Target: nucleotidyltransferase domain-containing protein from Eggerthellaceae

Target sequence: MQGNRFQGKGAAMTNADDIGKALAEIAPRYGIAKAFLFGSYARGEQTESSDIDLVIDLERPLGFKRSELYEALESRLGHKVDLVFGAGQLYAPVRERFDVDKVVVYAT

Starting minibinder: MKLEEIKAEALKNYDRWKKILLREMEKFKKYAEEGGMSKEDLKNSSHYKDPEMLYSFMIAVKNGKEVSKKLEKFIYEFFEFQ

Predicted starting complex, target first:
């Protein structure tokens, strides 16, 4: 199998730095105070099919603009994103892993 | 944004926003089933409750139903309106 599905620079994959750059461009429009990467991307274990897991701390609620945020991030990054609005929304198994893995990728 | 403007945006974007809200609710429901979260914990989780309330608002608007005072309060508290 012509193995890797990576685009662009051969073996390069989207990483935490790429995600931080995307958030720097997008987050100000959405009142995001802080964003944490967790899951496979935070651990450097992502594959081409991995979803990007983010916890988003908002200055104020987004309401329906959450759909726009999903679309903006997914368009910019080329990967599906899973957004959690506030770490308090993670239930115990996921929250414990989040606390171990988390990487700050955006802060105001 | 005033309530009337939010209603208009909800109608304009109905299919897009519905898709995302259902996706969030379904994901959290699966977590509850697989991870042993109780039905009470699920109902009280903002991760499930907020998209459910937004979805209910959209359905009421789409069907021409009155938005309940509970939903209206949620919408105002959830948005900074000018």
């Amino acid at each position: 199998m012509q193995g890797n599905r990576f685009q662009g620079k051969g073996a390069a994959m989207t990483n935490a730095d790429d995600i931080g750059k995307a958030l720097a461009e997008i987050a100000p429009r959405y009142g995001i105070a802080k964003a944490f990467l967790f899951g496979s991307y935070a651990r450097g274990e992502q594959t081409e099919s991995s979803d990007i897991d983010l916890v988003i701390d908002l200055e104020r609620p987004l309401g329906f603009k959450r759909s726009e945020l999903y679309e903006a991030l997914e368009s910019r990054l080329g990967h599906k994103v899973d957004l959690v609005f506030g770490a308090g929304q993670l239930y115990a198994p996921v929250r414990e892993r989040f606390d171990v893995d988390k990487v700050v990728v955006y802060a105001t | 944004m005033k309530l009337e403007e939010i209603k208009a945006e909800a109608l304009k974007n109905y299919d897009r926003w519905k898709k995302i809200l259902l996706r969030e609710m379904e994901k959290f429901k699966k977590y509850a089933e697989e991870g042993g979260m109780s039905k009470e914990d699920l109902k009280n989780s903002s991760h499930y409750k907020d998209p459910e309330m937004l979805y209910s608002f959209m359905i009421a608007v789409k069907n021409g139903k009155e938005v309940s005072k509970k939903l209206e309060k949620f919408i105002y508290e959830f948005f900074e309106f000018q």

All structures and binding outcomes here are computed, not measured.

## Trial 1: L21Y/Y31R

Swapped into the starting design, L21Y/Y31R impairs predicted binding. In the binder's first helix, Leu21 only grazes target Phe64 and Arg66, and Tyr31 has no steady partner. The variant cannot be placed reliably, so contacts offer no explanation.

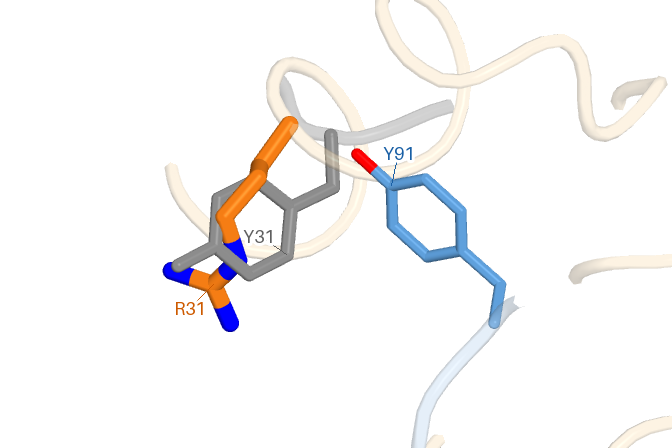
Y31R overlaid on the earlier pose near target Tyr91, with the old side chain gray, the new one orange and target residues blue. Only one of the repeated predictions is pictured each time, with dashes for its possible hydrogen bonds; only those that persist from model to model count as bonds in the text.

## Trial 2: R23E/Y31H

With R23E/Y31H, the binder is predicted to grip worse. Binder Arg23, in helix 1, forms a salt bridge with target Glu74 and a hydrogen bond to the Val81 backbone. Glutamate might repel Glu74, but the new pose is uncertain and the two swaps cannot be separated.

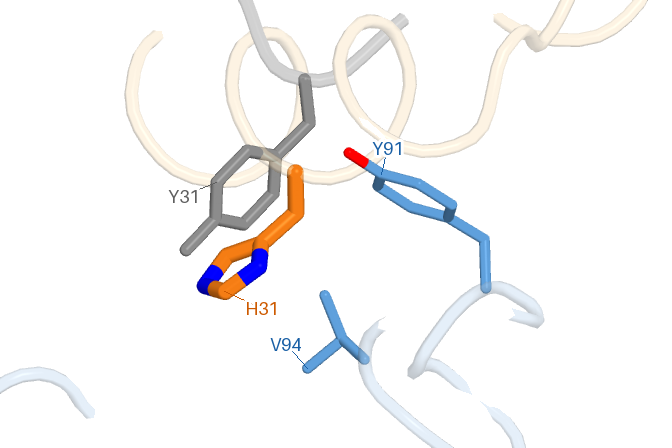
Y31H overlaid on the earlier pose near target Tyr91 and Val94.

## Trial 3: I20T/M58F

Introducing I20T/M58F leaves predicted affinity about unchanged. The smaller Thr20 gives up isoleucine's packing against target Ser67 and Tyr70, while Phe58 in helix 3 loses methionine's contact with target Phe64. The pose shifts, and new salt bridges from binder Lys30 to target Asp53 and Asp82 may compensate.

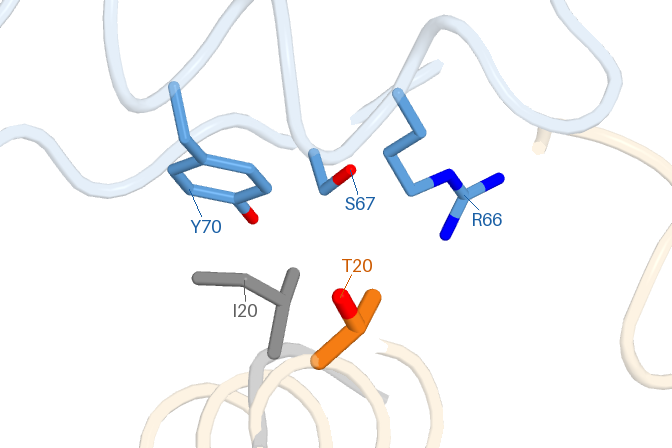
I20T beside target Arg66, Ser67 and Tyr70.

## Trial 4: R23K/E80N

With R23K/E80N included, the binder is expected to underperform the running best. Binder Glu80 has no steady contact, so suspicion falls on position 23, where lysine keeps the charge but lacks arginine's broad hydrogen-bonding group. No dependable pose supports this inference.

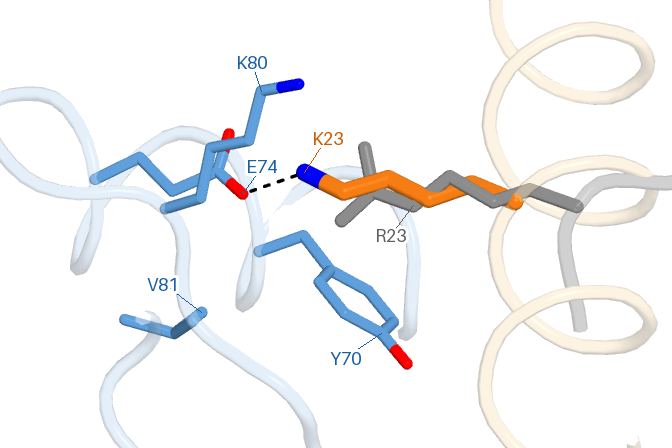
R23K near target Tyr70, Glu74, Lys80 and Val81.

## Trial 5: L21V

Swapped into the running best, L21V barely alters predicted binding. Binder Leu21 is peripheral, which may be why a smaller side chain costs little, though the variant's placement is uncertain.

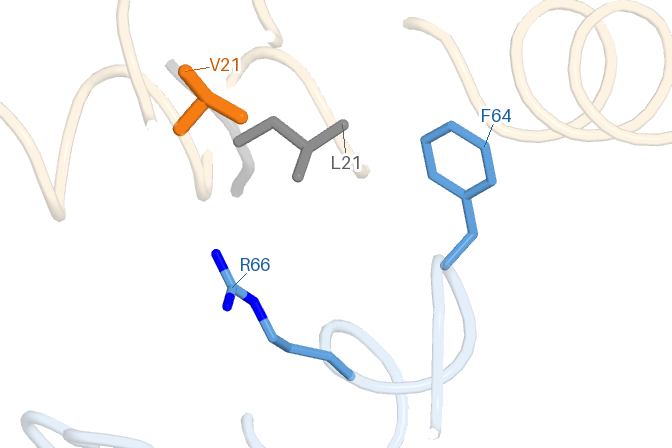
L21V near target Phe64 and Arg66.

## Trial 6: R23D/S45Q/F57Y

With R23D/S45Q/F57Y, the modelled grip is worse. Binder loop residue Ser45 hardly reaches target Gln89, but Phe57 rests against target Phe64. An acid near target Glu74 or a hydroxyl in that nonpolar contact could be responsible; no reliable pose distinguishes them.

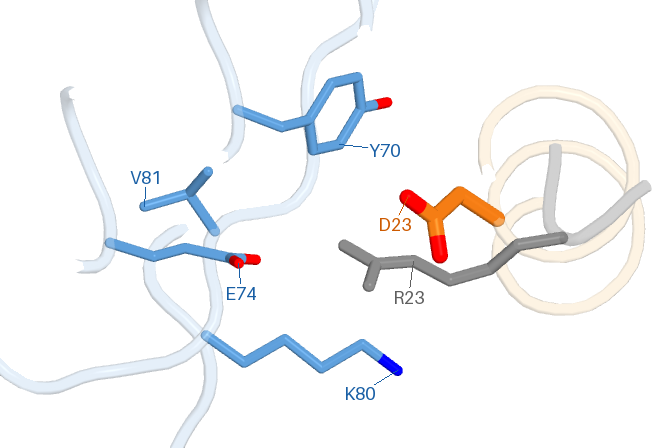
R23D near target Tyr70, Glu74, Lys80 and Val81.

## Trial 7: I20K/R23I

Introducing I20K/R23I decreases predicted affinity. A charge replaces the binder's hydrophobic contact with target Tyr70, and isoleucine cannot pair with target Glu74. Either could hurt, and the pose is unresolved.

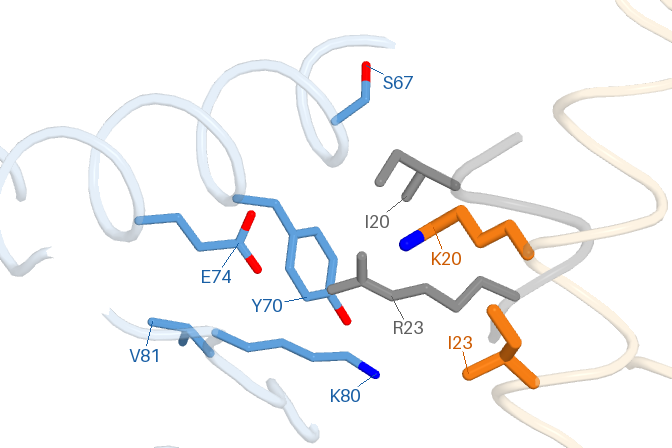
I20K/R23I near target Ser67, Tyr70, Glu74 and Lys80.

## Trial 8: R23K/L54R/F57W

Carrying R23K/L54R/F57W, the binder is expected to trail the running best. Binder Leu54 and Phe57 both lie against target Phe64, where added charge or bulk may fit poorly. The pose is again uncertain. Every Arg23 replacement so far fares worse, though always alongside other swaps.

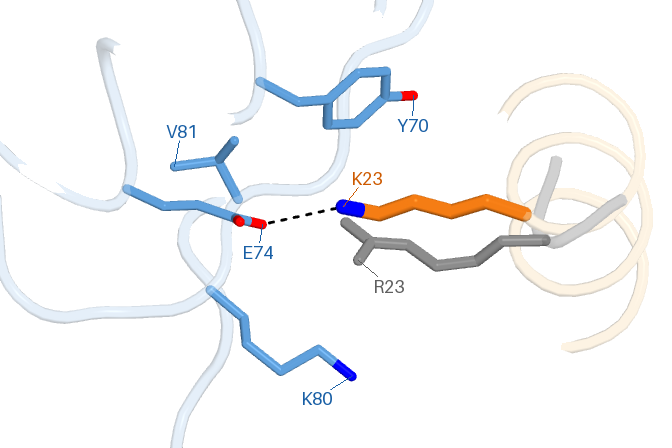
R23K near target Tyr70, Glu74, Lys80 and Val81.

## Trial 9: E80D

Swapped into the running best, E80D makes little difference to predicted binding. Neither acid at this position in binder helix 4 holds a target contact, so shortening it plausibly matters little.

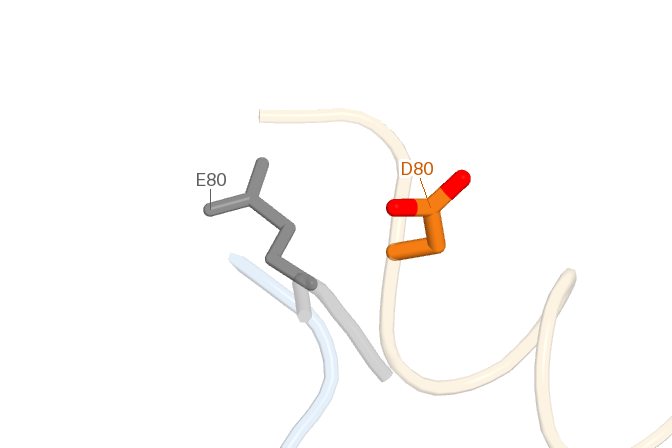
E80D, with the old binder overlaid on the new pose and no target residue close enough to draw.

## Trial 10: M37H/F79M

With M37H/F79M, the binder is predicted to grip far better, and it becomes the running best. Binder loop position 37 moves from target Tyr91 to Pro93, while flexible Met79 keeps phenylalanine's packing against target Gly63 and Phe64.

The pose shifts: binder Asn13 gains a hydrogen bond to target Ser67, Arg16 settles against target Ser67 and Glu71, and binder Glu24 loses its salt bridge to target Arg66. This reseating may explain the gain, which cannot be credited to either swap alone.

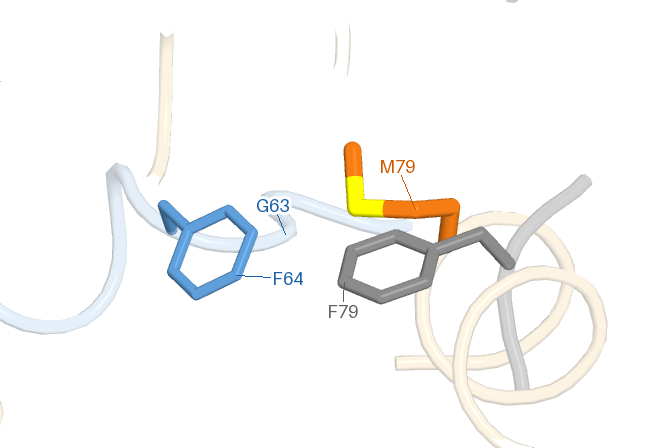
F79M beside target Gly63 and Phe64, with the old binder overlaid on the new pose.

## Trial 11: Q82Y

Introducing Q82Y lowers predicted affinity. The binder's terminal residue trades a hydrogen bond with target Gln89 for packing on Arg66 and Gln89 and backbone bonds to Leu62, Gly63 and Arg66. Binder Phe78 loses its contact with target Arg66, but the contacts do not clearly explain the decline.

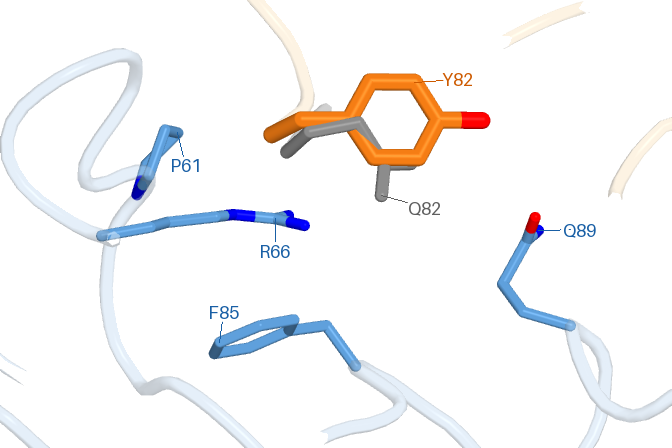
Q82Y among target Pro61, Arg66, Phe85 and Gln89.

## Trial 12: E9H/Y48F

With E9H/Y48F included, the binder is expected to fall far behind the running best. Binder Glu9 only brushes target Phe64, while Tyr48 in helix 3 packs against target Gln89. Removing the tyrosine hydroxyl might matter, but without a trustworthy pose the large drop stays unexplained.

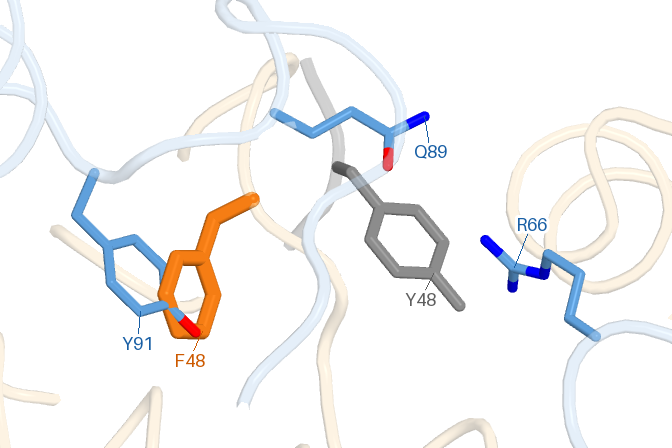
Y48F overlaid on the earlier pose near target Arg66, Gln89 and Tyr91.

## Trial 13: E9D/F78K

Swapped into the running best, E9D/F78K impairs predicted binding. Binder position 9 stays peripheral. Phe78 in helix 4 covers target Gly63, Phe64 and Arg66, whereas lysine instead hydrogen-bonds to target Gln89 in a shifted pose. That bond probably cannot repay the lost aromatic packing.

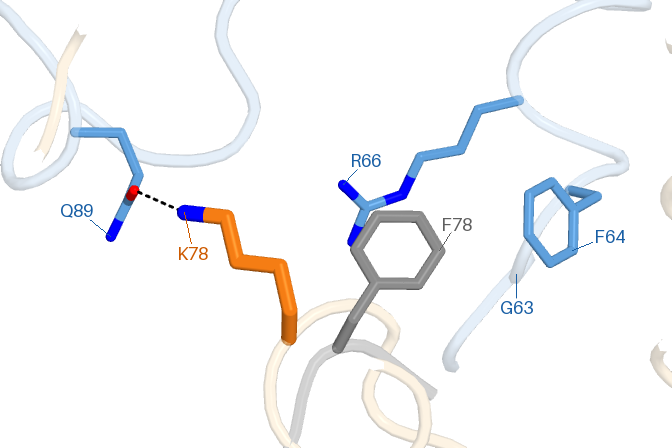
F78K near target Gly63, Phe64, Arg66 and Gln89.

## Trial 14: I20V/L54E/F81L

With I20V/L54E/F81L, the modelled grip is far worse. Binder Val20 keeps isoleucine's partners, and position 81 has little contact to lose. Binder Glu54 abandons target Phe64 for a salt bridge with Arg66, and the shifted pose costs binder Asn13 and Trp17 hydrogen bonds. Charge at a hydrophobic position is the likeliest cause, though it is not isolated.

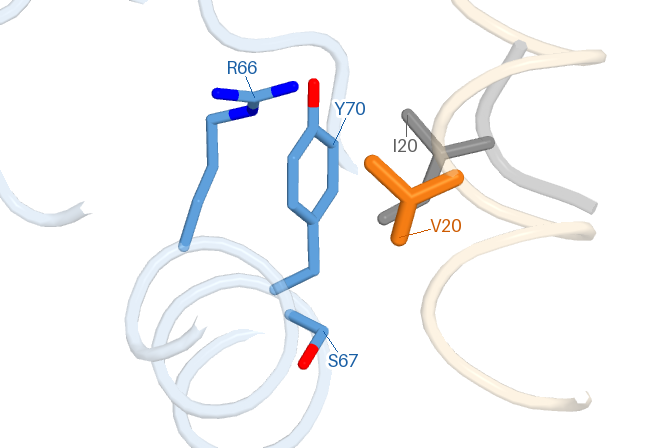
I20V beside target Arg66, Ser67 and Tyr70.

## Trial 15: S45D

Introducing S45D leaves predicted affinity about the same. Binder position 45 loses hydrogen bonds to target Ala92 and Arg95, while binder His47 gains bonds to the backbone of target Gln89 and Leu90. The exchange appears roughly even.

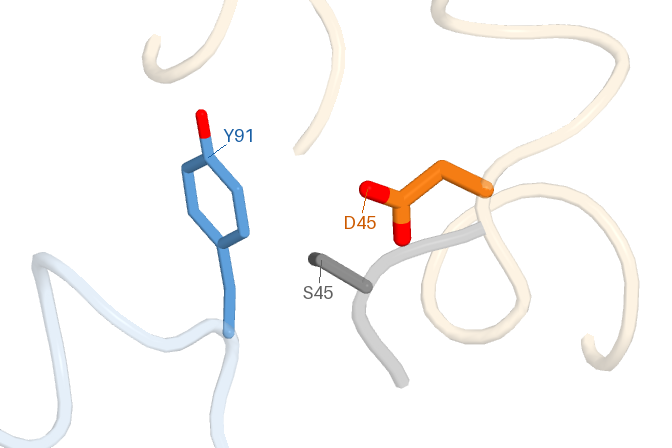
S45D near target Tyr91, with the old binder overlaid on the new pose.

## Trial 16: E24K

With E24K included, the binder is expected to outbind the running best by a wide margin, and it takes over. Binder Glu24 offers a hydrogen bond to target Tyr70. Lysine instead reaches a target strand, forming a salt bridge with Asp82 and a hydrogen bond to the Leu83 backbone.

This single swap earns the credit, probably because a positive charge suits the acidic patch of target Asp53 and Asp82, already engaged by binder Lys27.

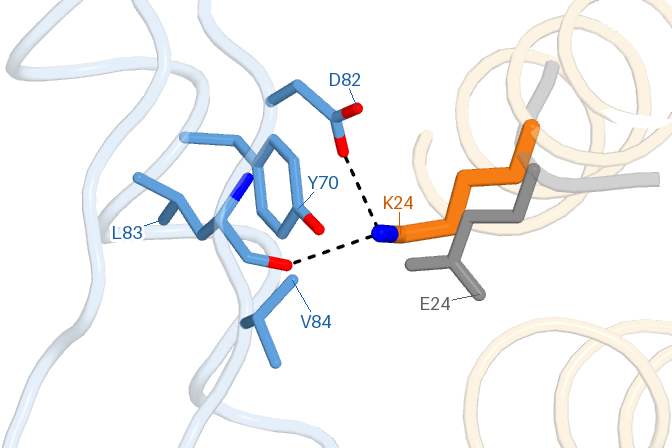
E24K among target Tyr70, Asp82, Leu83 and Val84.

## Trial 17: K27H/D41R/M79L

Swapped into the running best, K27H/D41R/M79L weakens predicted binding. Histidine, shorter and mostly neutral, loses binder Lys27's salt bridges to target Asp53 and Asp82. Binder Arg41 gains packing on target Tyr91 and Leu79 keeps methionine's partners, but binder Leu54 and Phe57 leave target Phe64. The lost bridges and packing could both contribute.

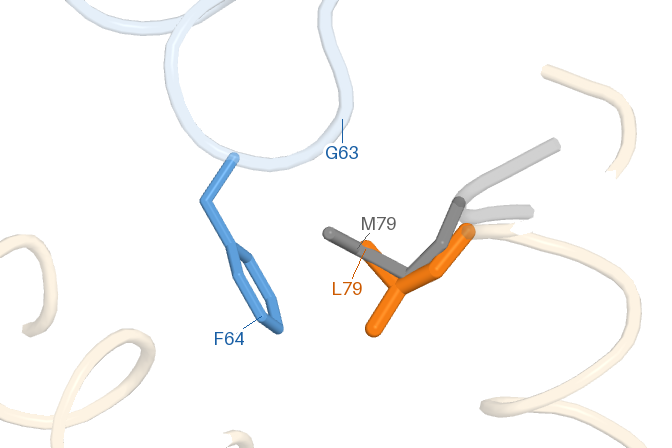
M79L beside target Gly63 and Phe64.

## Trial 18: R16A/F81S/Q82P

With R16A/F81S/Q82P, the binder is predicted to grip better, and all three swaps carry forward. Binder Ala16 gives up the salt bridge to target Glu71. In the binder's tail, Ser81 sheds packing on target Phe85 and Gln89 but keeps a backbone bond to Arg66, while Pro82 rests against target Leu58 and Arg60. Proline may stiffen the tail, but the contacts, mostly losses, do not explain the gain.

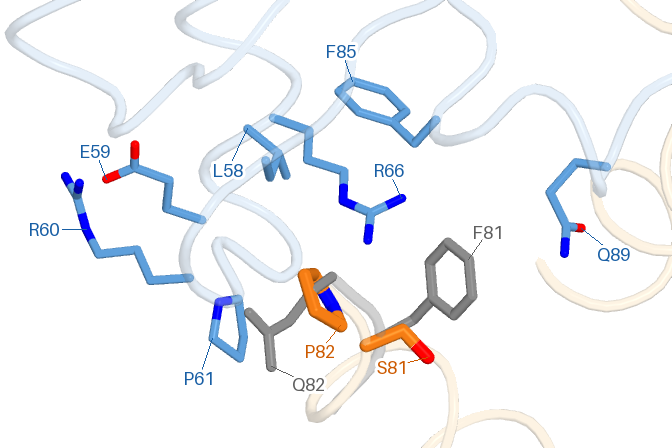
F81S/Q82P near target Leu58, Arg60, Arg66, Phe85 and Gln89.

## Trial 19: Y76R

Introducing Y76R leaves predicted affinity essentially unchanged, and it is not kept. Neither side chain at this position in binder helix 4 steadily touches the target, which fits the neutral result.

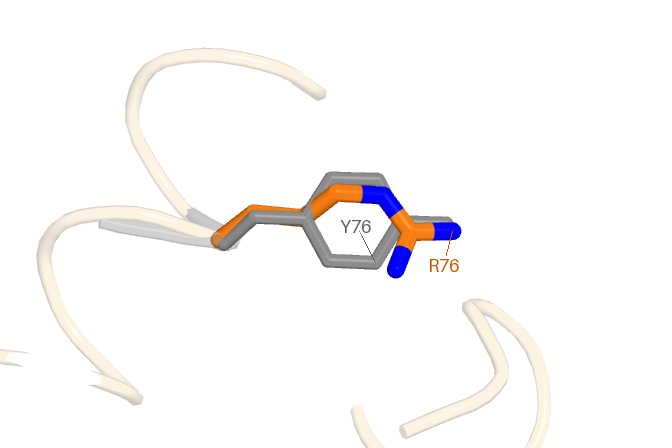
Y76R, with no target residue close enough to draw.

## What the predictions favor

The best design comes from trial 18 and carries R16A/E24K/M37H/F79M/F81S/Q82P. Its modelled interface is confident, and its predicted binding is far better than at the start.

Final sequence: MKLEEIKAEALKNYDAWKKILLRKMEKFKKYAEEGGHSKEDLKNSSHYKDPEMLYSFMIAVKNGKEVSKKLEKFIYEFMESP

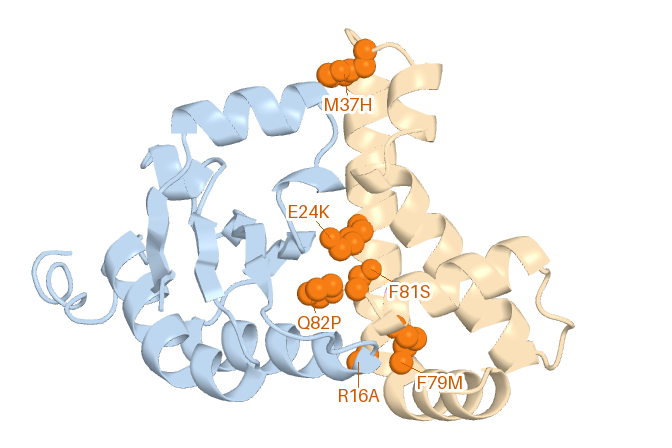
The final complex, with the target pale blue, the binder pale orange and side chains changed from the start as orange spheres.

The predictions favor a hydrophobic cradle around target Phe64, built from binder Trp17, Leu54, Phe57, Met58, Ile75, Phe78 and Met79. They also favor long, positive side chains along helix 1: Lys24 and Lys27 facing the target's Asp82 and Asp53 patch, and Arg23 facing target Glu74. Lys24 has the clearest support, since it is tested alone.

Binder Ile20 supplies nonpolar contact with target Tyr70, while binder Tyr31, His37, Leu42, His47 and Tyr48 gather around target Tyr91, making that a site for rings and hydrophobic side chains. Binder positions 45, 76 and 80 tolerate the single swaps tried.

The predictions disfavor an acid at binder position 24 and tyrosine at 82. With less certainty, because these swaps come in groups, they argue against charges at 54 or 78 and against replacing Arg23, Lys27 or Tyr48.